Scientist: The target is a bacterial cold-shock DNA-binding domain protein: MEQGKVKWFNADKGFGFIEREGGEDVFVHFSAIQIDGFKSLDEGQSVTFEVEQGQRGPQATNVQKA

The starting binder is an antibody Fv, numbered sequentially along each chain: VH: EVHLLESGGNLVQPGGSLRLSCAASGFTLSDEIMSWVRQAPGKGLEWVSGVVAYSGKIDYADAVKGRFTITRDNSKNTLYLQMNSLRAEDTAIYYCAKGDSLPAKSGFDSWGQGTLVTVSS VL: DIQMTQSPSSLSASVGDRVTITCQASQDIHILLAWYQQKPGKAPELRIYDAKSLQTGVPSRFSGSGSGTDFTFTISSLQPEDIATYYCQQDYKYPYTFGPGTKVDIK

In silico complex, binder last:
């Protein structure tokens, strides 16, 4: 379980990146977002998440607004 | 194998209407980002309209707003562009283009061969 | 709307030369930039996506770099089959927009 802030998220394309204090930015796909209704994140939003390795490097799972 | 086939391009007079079709195969059209992109003779590429898979959001280039309508028929796996109030400057080859939503990436990785629309008196 | 510019508008180079094309966005588009190759009478073909990622099947002499507003497309060793017009395109925000194109010829 890590914490970070949304660096950017493109609601049209359904993906973006989460920045954390240490390490690489973490890729986030809309399917990983645990929100009822339309899954989107806002720039600067604090989030909690888990990290796994994906094709683009670290990828977020179980993303929740903090 | 992904394939896009445009049809419906024709010669029409200014003020006329035309409907373009893009038949998709090798993928489910509603799962992907779909767009129409045009190219006037001797000119560059111009994005016309698109629909994104996730949000269903639709938008249009300013030059065609109010005159063109993009739609999908998911049962036929087909994208349409209804073009009304056509003008000479709408003369172009119209391409159907597919972008990926899963895995998400930029750009259009599949294009049809295009269909020619000529608007002339 | 996000305006895209390209430089140069055209160039001529010899086989084996390094070719560099630049693209600039009028606002931050992060990495949502694609590069296309288009030959006369053909549909465009994606070469680079996400600013620097090579599309499947594209030769390794093609590369891209940049983020934000300034982007570069490079052909490390120009080949005869690379004669084409090259376009950048942003798909960060509707309406999506293309650069005006760069025509590449062999001397």
């Amino acid at each position: 379980m890590e914490q970070g802030k949304v660096k950017w998220f493109n609601a049209d394309k359904g993906f973006g990146f989460i920045e954390r204090e240490g390490g690489e930015d973490v890729f986030v796909h809309f399917s990983a977002i645990q929100i009822d209704g339309f899954k989107s994140l806002d720039e600067g939003q604090s989030v909690t998440f888990e990290v796994e390795q994906g094709q683009r490097g670290p990828q977020a799972t179980n993303v929740q607004k903090a | 194998e992904v394939h896009l086939l445009e049809s419906g391009g024709n010669l029409v007079q200014p003020g006329g209407s035309l409907r373009l079709s893009c038949a998709a195969s090798g993928f489910t059209l509603s799962d992907e980002i779909m767009s129409w992109v045009r190219q006037a003779p001797g000119k560059g590429l111009e994005w016309v309209s698109g629909v994104v898979a996730y949000s269903g959001k639709i938008d249009y280039a300013d030059a065609v707003k109010g005159r063109f309508t993009i739609t999908r028929d998911n049962s036929k796996n087909t994208l349409y562009l209804q073009m009304n109030s056509l003008r000479a400057e709408d003369t172009a080859i119209y391409y159907c283009a597919k972008g990926d939503s899963l895995p998400a990436k930029s750009g259009f990785d599949s294009w049809g061969q295009g269909t020619l629309v000529t608007v002339s008196s | 709307d996000i305006q895209m510019t390209q430089s140069p508008s055209s160039l001529s180079a010899s086989v084996g030369d390094r070719v560099t094309i630049t693209c600039q966005a009028s606002q931050d588009i992060h990495i949502l930039l694609a590069w296309y190759q288009q030959k006369p009478g053909k549909a465009p073909e994606l070469r680079i996506y996400d600013a620097k990622s090579l599309q499947t099947g594209v030769p390794s002499r093609f590369s891209g770099s940049g983020s934000g507003t300034d982007f570069t497309f490079t052909i490390s060793s120009l080949q005869p089959e690379d004669i084409a017009t090259y376009y950048c395109q942003q798909d960060y925000k509707y309406p999506y927009t293309f650069g005006p194109g760069t025509k590449v010829d062999i001397k």

What does the site look like?

Colleague: The target offers an aromatic surface of Trp8, Phe15, Phe17, Phe27, His29, Phe30 and Phe38, along with polar Asn10 and charged Asp12, Lys13 and Arg56. All structures and outcomes here are computed, not measured.

Scientist: With heavy p.Ala104Pro and light p.Tyr94Asp, would the binder hold the target more firmly?

Colleague: No, less firmly in the prediction, so the starting design stays. Heavy Ala104, in CDR-H3, rests on target Phe15 and hydrogen-bonds through its backbone to target Arg56, while light Tyr94 in CDR-L3 grazes target Asp12. The new design has no reliable pose. Proline may strain the loop, or aspartate may repel Asp12.

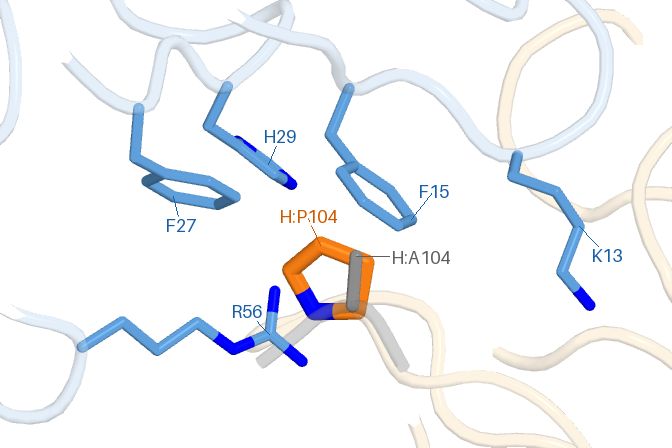
Heavy p.Ala104Pro, with the old side chain gray, the new one orange, and target Lys13, Phe15, Phe27, His29 and Arg56 blue. Here and below, any dashes link polar atoms that lie close in one sampled model; the discussion ignores those that don't recur across predictions.

Scientist: Does heavy p.Ser101Thr with heavy p.Pro103Arg reduce the hold?

Colleague: No, the modelled hold becomes firmer, making this the best design so far. In CDR-H3, Arg103 makes a backbone hydrogen bond to target Arg56, where proline had no steady contact. Heavy Thr101 only brushes target Lys13 and His29, whereas serine had a backbone bond to His29. Elsewhere, heavy Ala104 gains packing on target Phe27 and light Ile31 on target Trp8, while heavy Leu102 stops packing on His29. Removing proline may let the loop settle, but neither change is isolated.

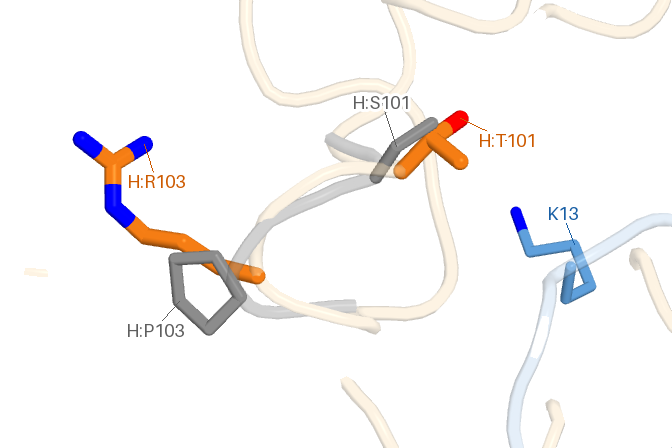
Heavy p.Ser101Thr and p.Pro103Arg with target Lys13.

Scientist: Does light p.Asp50Pro enhance affinity over the best design so far?

Colleague: No, predicted affinity is diminished, so Asp50 stays. This CDR-L2 residue forms a salt bridge with target Arg56, and with proline the binder cannot be placed confidently. The lost charge is a likely cause, though backbone strain could contribute.

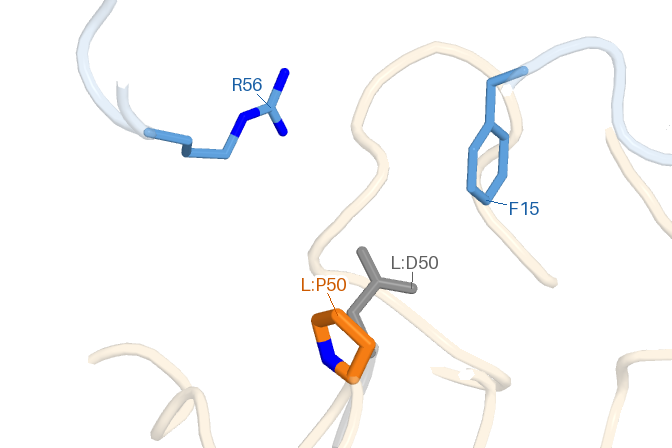
Light p.Asp50Pro with target Phe15 and Arg56.

Scientist: Should heavy p.Ser30Asp go into affinity maturation?

Colleague: It is optional; predicted binding seems unaffected, and it is not carried forward. Neither residue at this CDR-H1 position steadily touches the target, which probably explains the tolerance. Heavy Leu102 gains a backbone bond to target His29, without evident benefit.

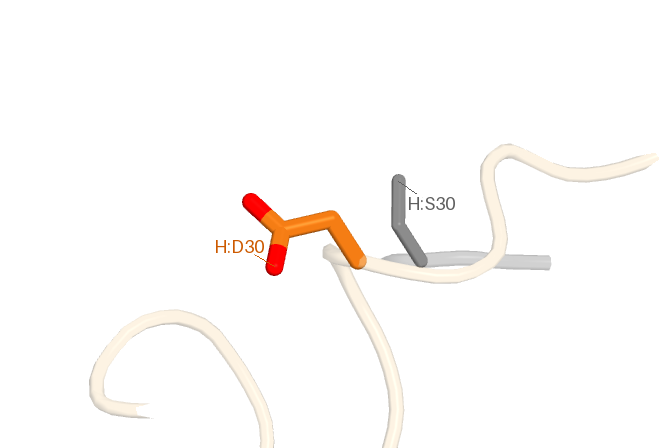
Heavy p.Ser30Asp, with no target residue close enough to draw.

Scientist: Where does heavy p.Ala104Leu with light p.Leu32Thr stand against the best design so far?

Colleague: Far behind in predicted binding, so both are dropped. Heavy Ala104 lies against target Phe15 and Phe27, and light Leu32 in CDR-L1 against target Trp8, Asn10 and Phe15. No dependable pose emerges. Leucine may crowd the first spot, while the smaller, polar threonine may cover the second poorly.

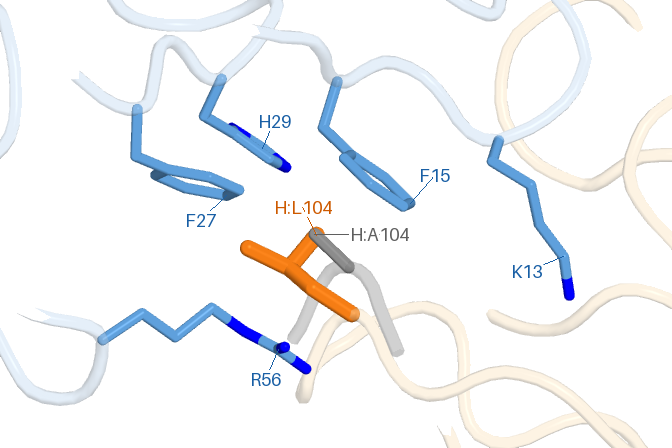
Heavy p.Ala104Leu with target Lys13, Phe15, Phe27, His29 and Arg56.

Scientist: Would heavy p.Val52Asn, heavy p.Ala104Val and light p.His30Asn give a firmer hold?

Colleague: No, a far weaker one is predicted, and none is kept. Heavy Val52 in CDR-H2 packs against target Asp12, and light His30 in CDR-L1 against target Trp8. The new contacts are uncertain, but losing histidine's ring could cost packing, and branched valine at heavy 104 could crowd the target's phenylalanines.

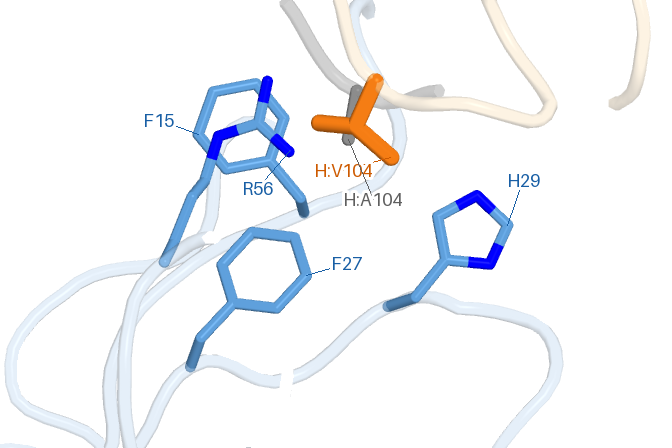
Heavy p.Ala104Val with target Phe15, Phe27, His29 and Arg56.

Scientist: Do heavy p.Arg103Glu, heavy p.Ala104Ile and light p.Leu32Trp reduce the hold?

Colleague: Yes, the computed hold is greatly reduced, so they are discarded. Two residues touching target Phe15 grow at once, and heavy 103, which bonds to target Arg56 through its backbone, reverses charge. Crowding is plausible, but without a trustworthy pose the cause stays open.

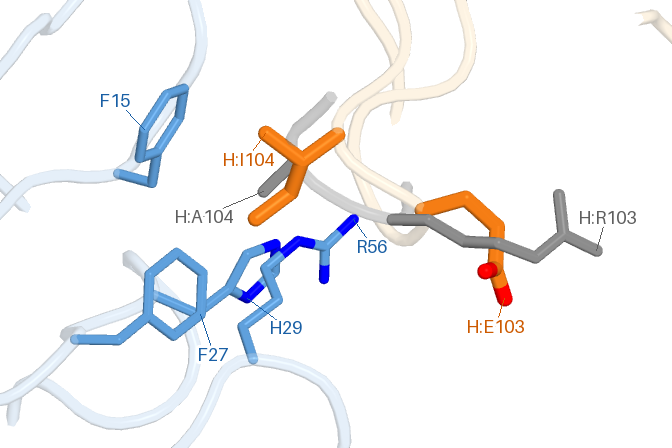
Heavy p.Ala104Ile and p.Arg103Glu with target Phe15, Phe27, His29 and Arg56.

Scientist: Do heavy p.Lys57Tyr, p.Ala104Glu and p.Gly107Tyr enhance affinity?

Colleague: No, expected affinity is sharply diminished, and the best design so far stands. Tyrosine cannot form the salt bridge that CDR-H2 Lys57 makes with target Asp12. Glutamate brings charge to a position facing aromatic rings, and heavy Gly107, which skims target Lys13, becomes bulky. The pose is unresolved, and any of these could hurt.

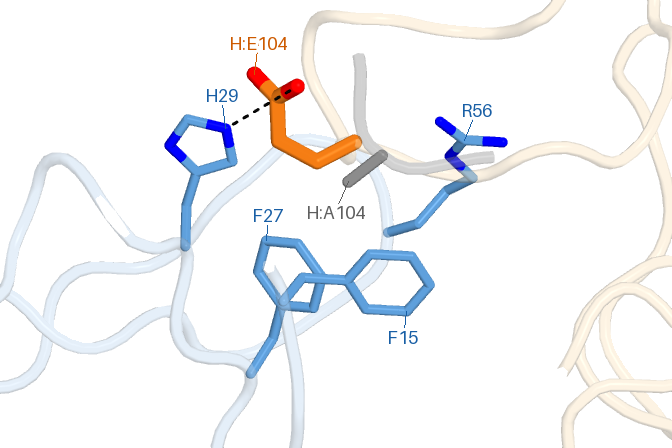
Heavy p.Ala104Glu with target Phe15, Phe27, His29 and Arg56.

Scientist: Should light p.Tyr92Asn go into affinity maturation?

Colleague: Yes; it seems to boost predicted binding, and it joins the best design so far. This CDR-L3 position keeps its backbone hydrogen bond to target Asn10 and adds a side-chain bond to it. A short amide appears well matched to the target's own amide.

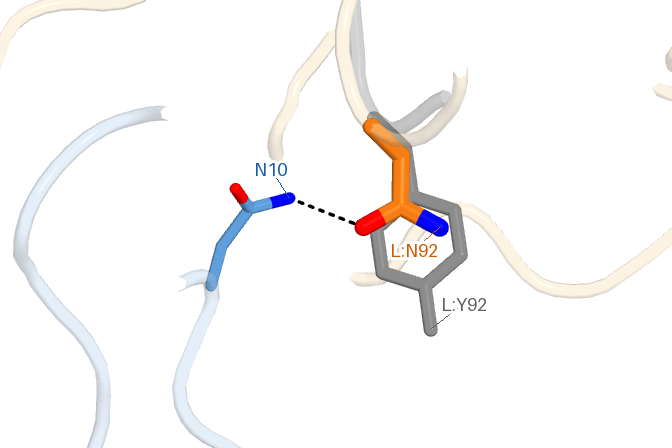
Light p.Tyr92Asn with target Asn10.

Scientist: Where does heavy p.Leu102Phe with light p.Asp91Ser stand?

Colleague: Far behind in modelled binding, so neither is retained. Light Asp91 in CDR-L3 packs against target Lys13 and forms a salt bridge with it, while heavy Leu102 has a backbone bond to target His29. With no convincing pose, both the missing charge and the added ring are suspects.

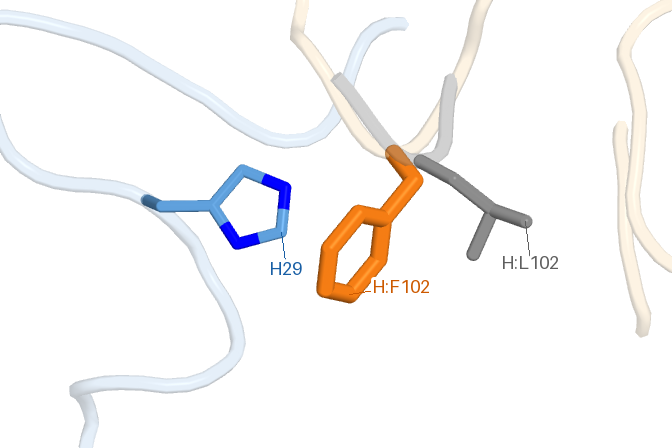
Heavy p.Leu102Phe, laid onto the earlier design's pose, with target His29.

Scientist: With heavy p.Ala104Gly, would the binder hold more firmly?

Colleague: Yes, more firmly by prediction, and glycine is carried forward. The backbone bond to target Arg56 remains, while the packing on target Phe15 and Phe27 disappears. Those contacts alone don't explain the gain; perhaps glycine lets the loop's backbone fit more comfortably.

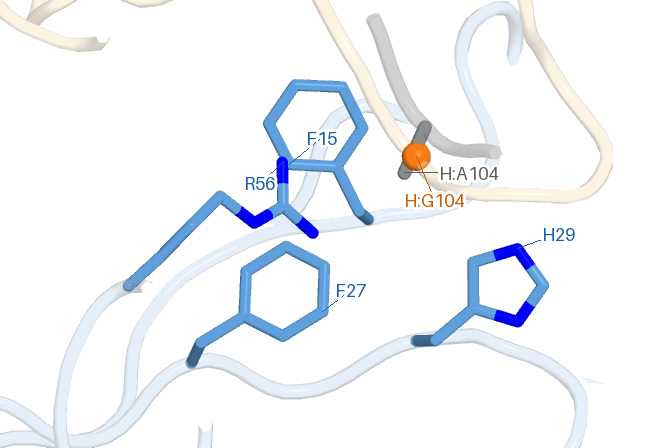
Heavy p.Ala104Gly with target Phe15, Phe27, His29 and Arg56.

Scientist: Does heavy p.Gly104Leu reduce the hold?

Colleague: Yes, the predicted hold is much reduced, so glycine stays. Leucine keeps the bond to target Arg56 and packs against target Phe15, Phe27 and His29. However, heavy Thr101 and Leu102, both backbone-bonded to His29 in the glycine design, lose those bonds, and heavy Lys105 loses its backbone bond to target Lys13. The side chain seems to prop the loop away, costing more than its packing earns.

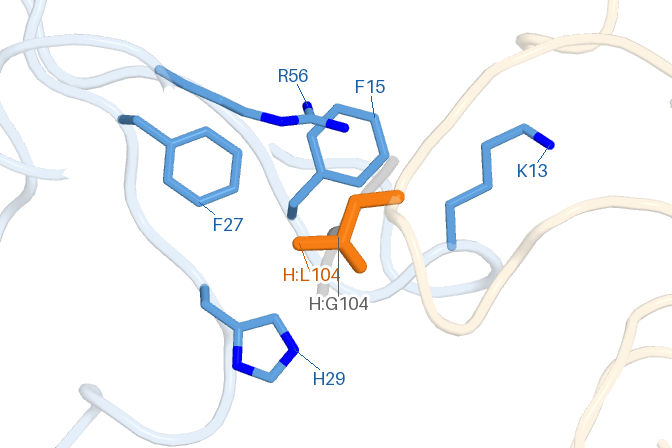
Heavy p.Gly104Leu with target Lys13, Phe15, Phe27, His29 and Arg56.

Scientist: Does heavy p.Ser106Trp enhance affinity?

Colleague: No, computed affinity is greatly diminished, and serine remains. This CDR-H3 residue lightly touches target Lys13 and Phe15. The tryptophan design yields no reliable placement, which suggests there is too little room for its rings.

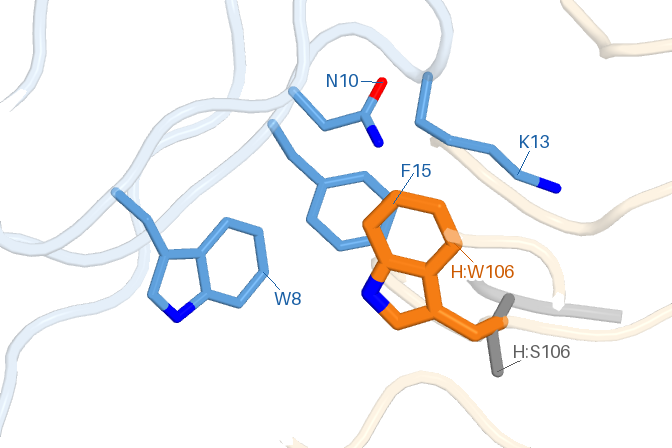
Heavy p.Ser106Trp with target Trp8, Asn10, Lys13 and Phe15.

Scientist: Should light p.Asn92Arg go into affinity maturation?

Colleague: No; it seems to undermine predicted binding severely. Asparagine bonds to target Asn10 through both backbone and side chain, whereas arginine leaves the pose uncertain. Since tyrosine is accommodated here, size alone is an unlikely explanation; the positive charge may be unwelcome.

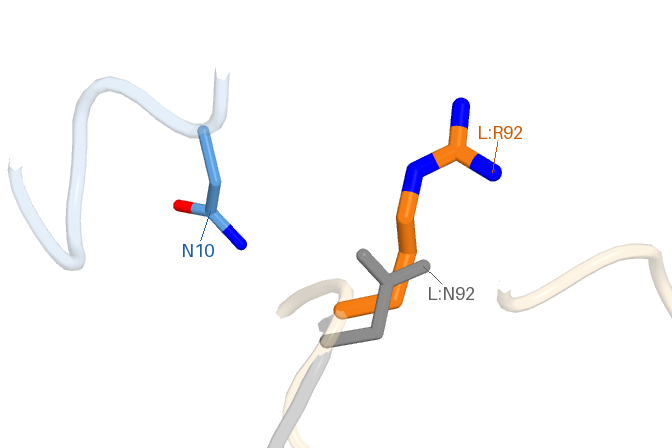
Light p.Asn92Arg with target Asn10.

Scientist: Where does a design with heavy p.Glu32Tyr, heavy p.Val52Ile and light p.Tyr94Leu stand?

Colleague: Behind the best design so far in predicted binding, so it is set aside. Heavy 32 in CDR-H1 has no steady contact either way. Heavy Ile52 packs against target Asp12 as valine does, and light Leu94 grazes Asp12 where tyrosine now has no stable contact. These small differences don't explain the decline.

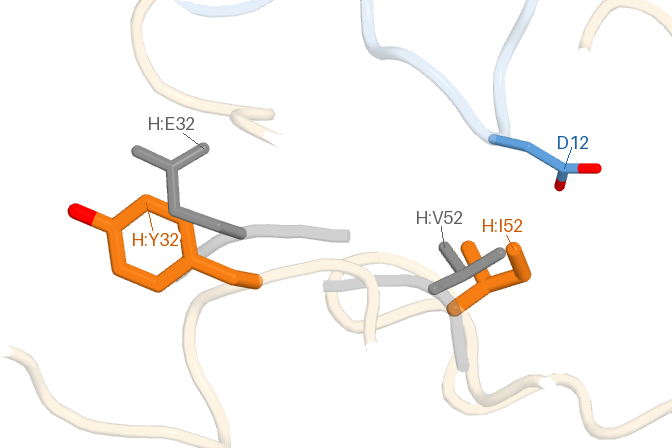
Heavy p.Val52Ile and p.Glu32Tyr with target Asp12.

Scientist: Would heavy p.Leu102Phe and p.Ser106Lys give a firmer hold?

Colleague: No, the modelled hold is far weaker, and both are dropped. Leucine's backbone bonds to target His29 and serine sits beside target Lys13, but their replacements cannot be positioned reliably. Lysine may crowd or repel Lys13. Phenylalanine again accompanies a large loss, though its own effect is not isolated.

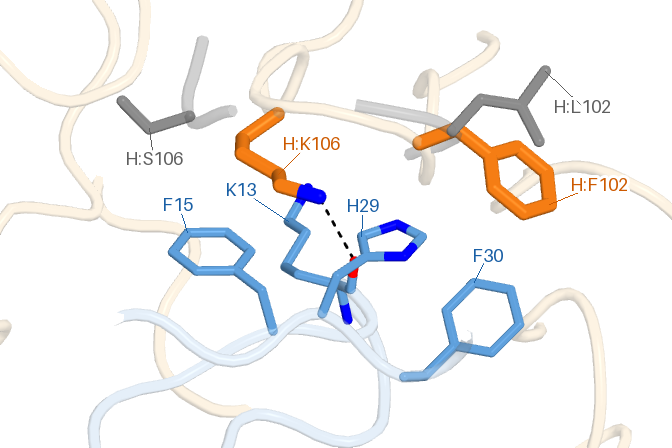
Heavy p.Leu102Phe and p.Ser106Lys with target Lys13, Phe15, His29 and Phe30.

Scientist: Do heavy p.Val52Ile, heavy p.Leu102Ile and light p.Tyr94Leu reduce the hold?

Colleague: No, the predicted hold becomes firmer, and all three are kept. Heavy Ile52 still packs against target Asp12, light Leu94 just reaches it, and heavy Ile102 retains the backbone bond to target His29. Two of these changes also appear in the losing design with heavy p.Glu32Tyr, so Ile102 may help, Tyr32 may hurt, or both. The contacts don't settle it.

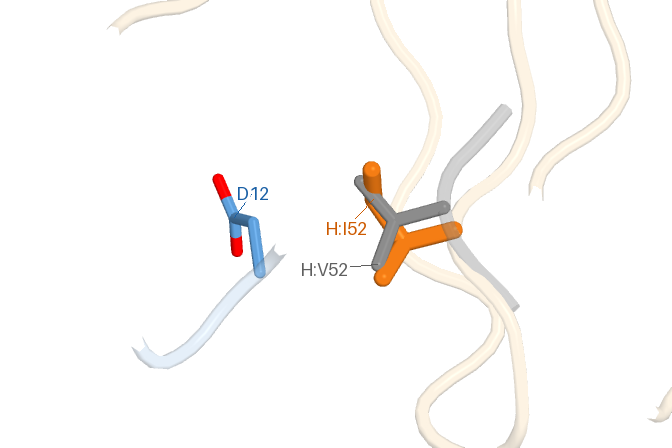
Heavy p.Val52Ile with target Asp12.

Scientist: Do heavy p.Gly104Ser and light p.Leu32Tyr enhance affinity?

Colleague: No, predicted affinity falls steeply, and neither is adopted. Light Leu32 nestles among target Trp8, Asn10, Lys13 and Phe15, and heavy Gly104 bonds to target Arg56. No clear pose results. Tyrosine may overfill leucine's space, and serine may restrict the heavy loop.

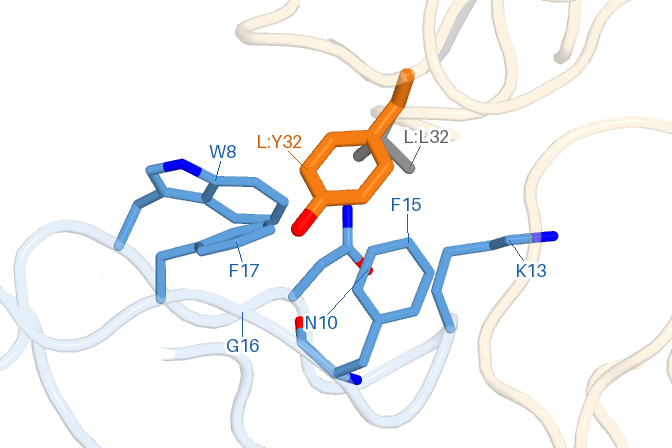
Light p.Leu32Tyr, laid onto the earlier design's pose, with target Trp8, Asn10, Lys13, Phe15 and Phe17.

Scientist: Which design is best overall?

Colleague: The one combining heavy p.Val52Ile, p.Ser101Thr, p.Leu102Ile, p.Pro103Arg and p.Ala104Gly with light p.Tyr92Asn and p.Tyr94Leu. Its interface is confidently modelled, and its predicted binding is far better than the starting design's: VH: EVHLLESGGNLVQPGGSLRLSCAASGFTLSDEIMSWVRQAPGKGLEWVSGVIAYSGKIDYADAVKGRFTITRDNSKNTLYLQMNSLRAEDTAIYYCAKGDTIRGKSGFDSWGQGTLVTVSS VL: DIQMTQSPSSLSASVGDRVTITCQASQDIHILLAWYQQKPGKAPELRIYDAKSLQTGVPSRFSGSGSGTDFTFTISSLQPEDIATYYCQQDNKLPYTFGPGTKVDIK

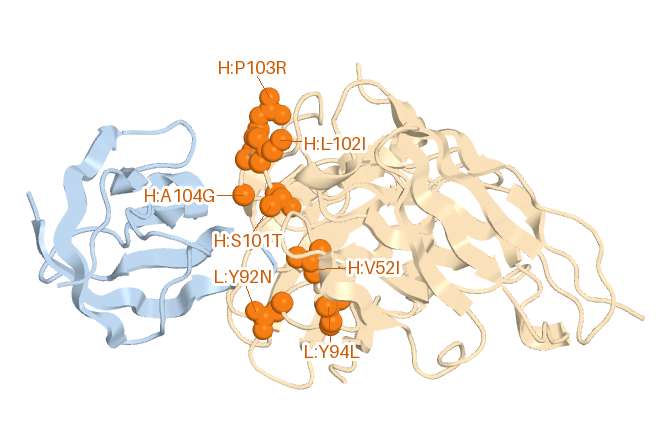
The whole final complex, with the target pale blue, the binder pale orange, and side chains that differ from the start as orange spheres.

Scientist: What does this target want from a binder?

Colleague: The predictions favor a CDR-H3 that binds through its backbone: heavy Thr101 and Ile102 to target His29, heavy Arg103 and Gly104 to target Arg56, and heavy Lys105 to target Lys13. Glycine is preferred at heavy 104, and small serine is worth keeping at heavy 106.

Around that loop, they favor complementary charges, with light Asp50 facing target Arg56, light Asp91 facing target Lys13, and heavy Lys57 facing target Asp12, plus an amide at light 92 for target Asn10. Packing comes from light His30, Ile31 and Leu32 around target Trp8, light Tyr49 on target Arg56, and heavy Ile33, Ile52 and Tyr54 on target Lys13, Asp12 and Phe30, respectively.

They disfavor bulk at heavy 104 and 106, proline at light 50 and arginine at light 92. Replacing light Leu32, light Asp91 or heavy Lys57, or putting phenylalanine at heavy 102, also looks risky, though that evidence comes only from combined changes. On this aromatic surface, extra packing appears to be a poor trade when it costs the loop its backbone hydrogen bonds.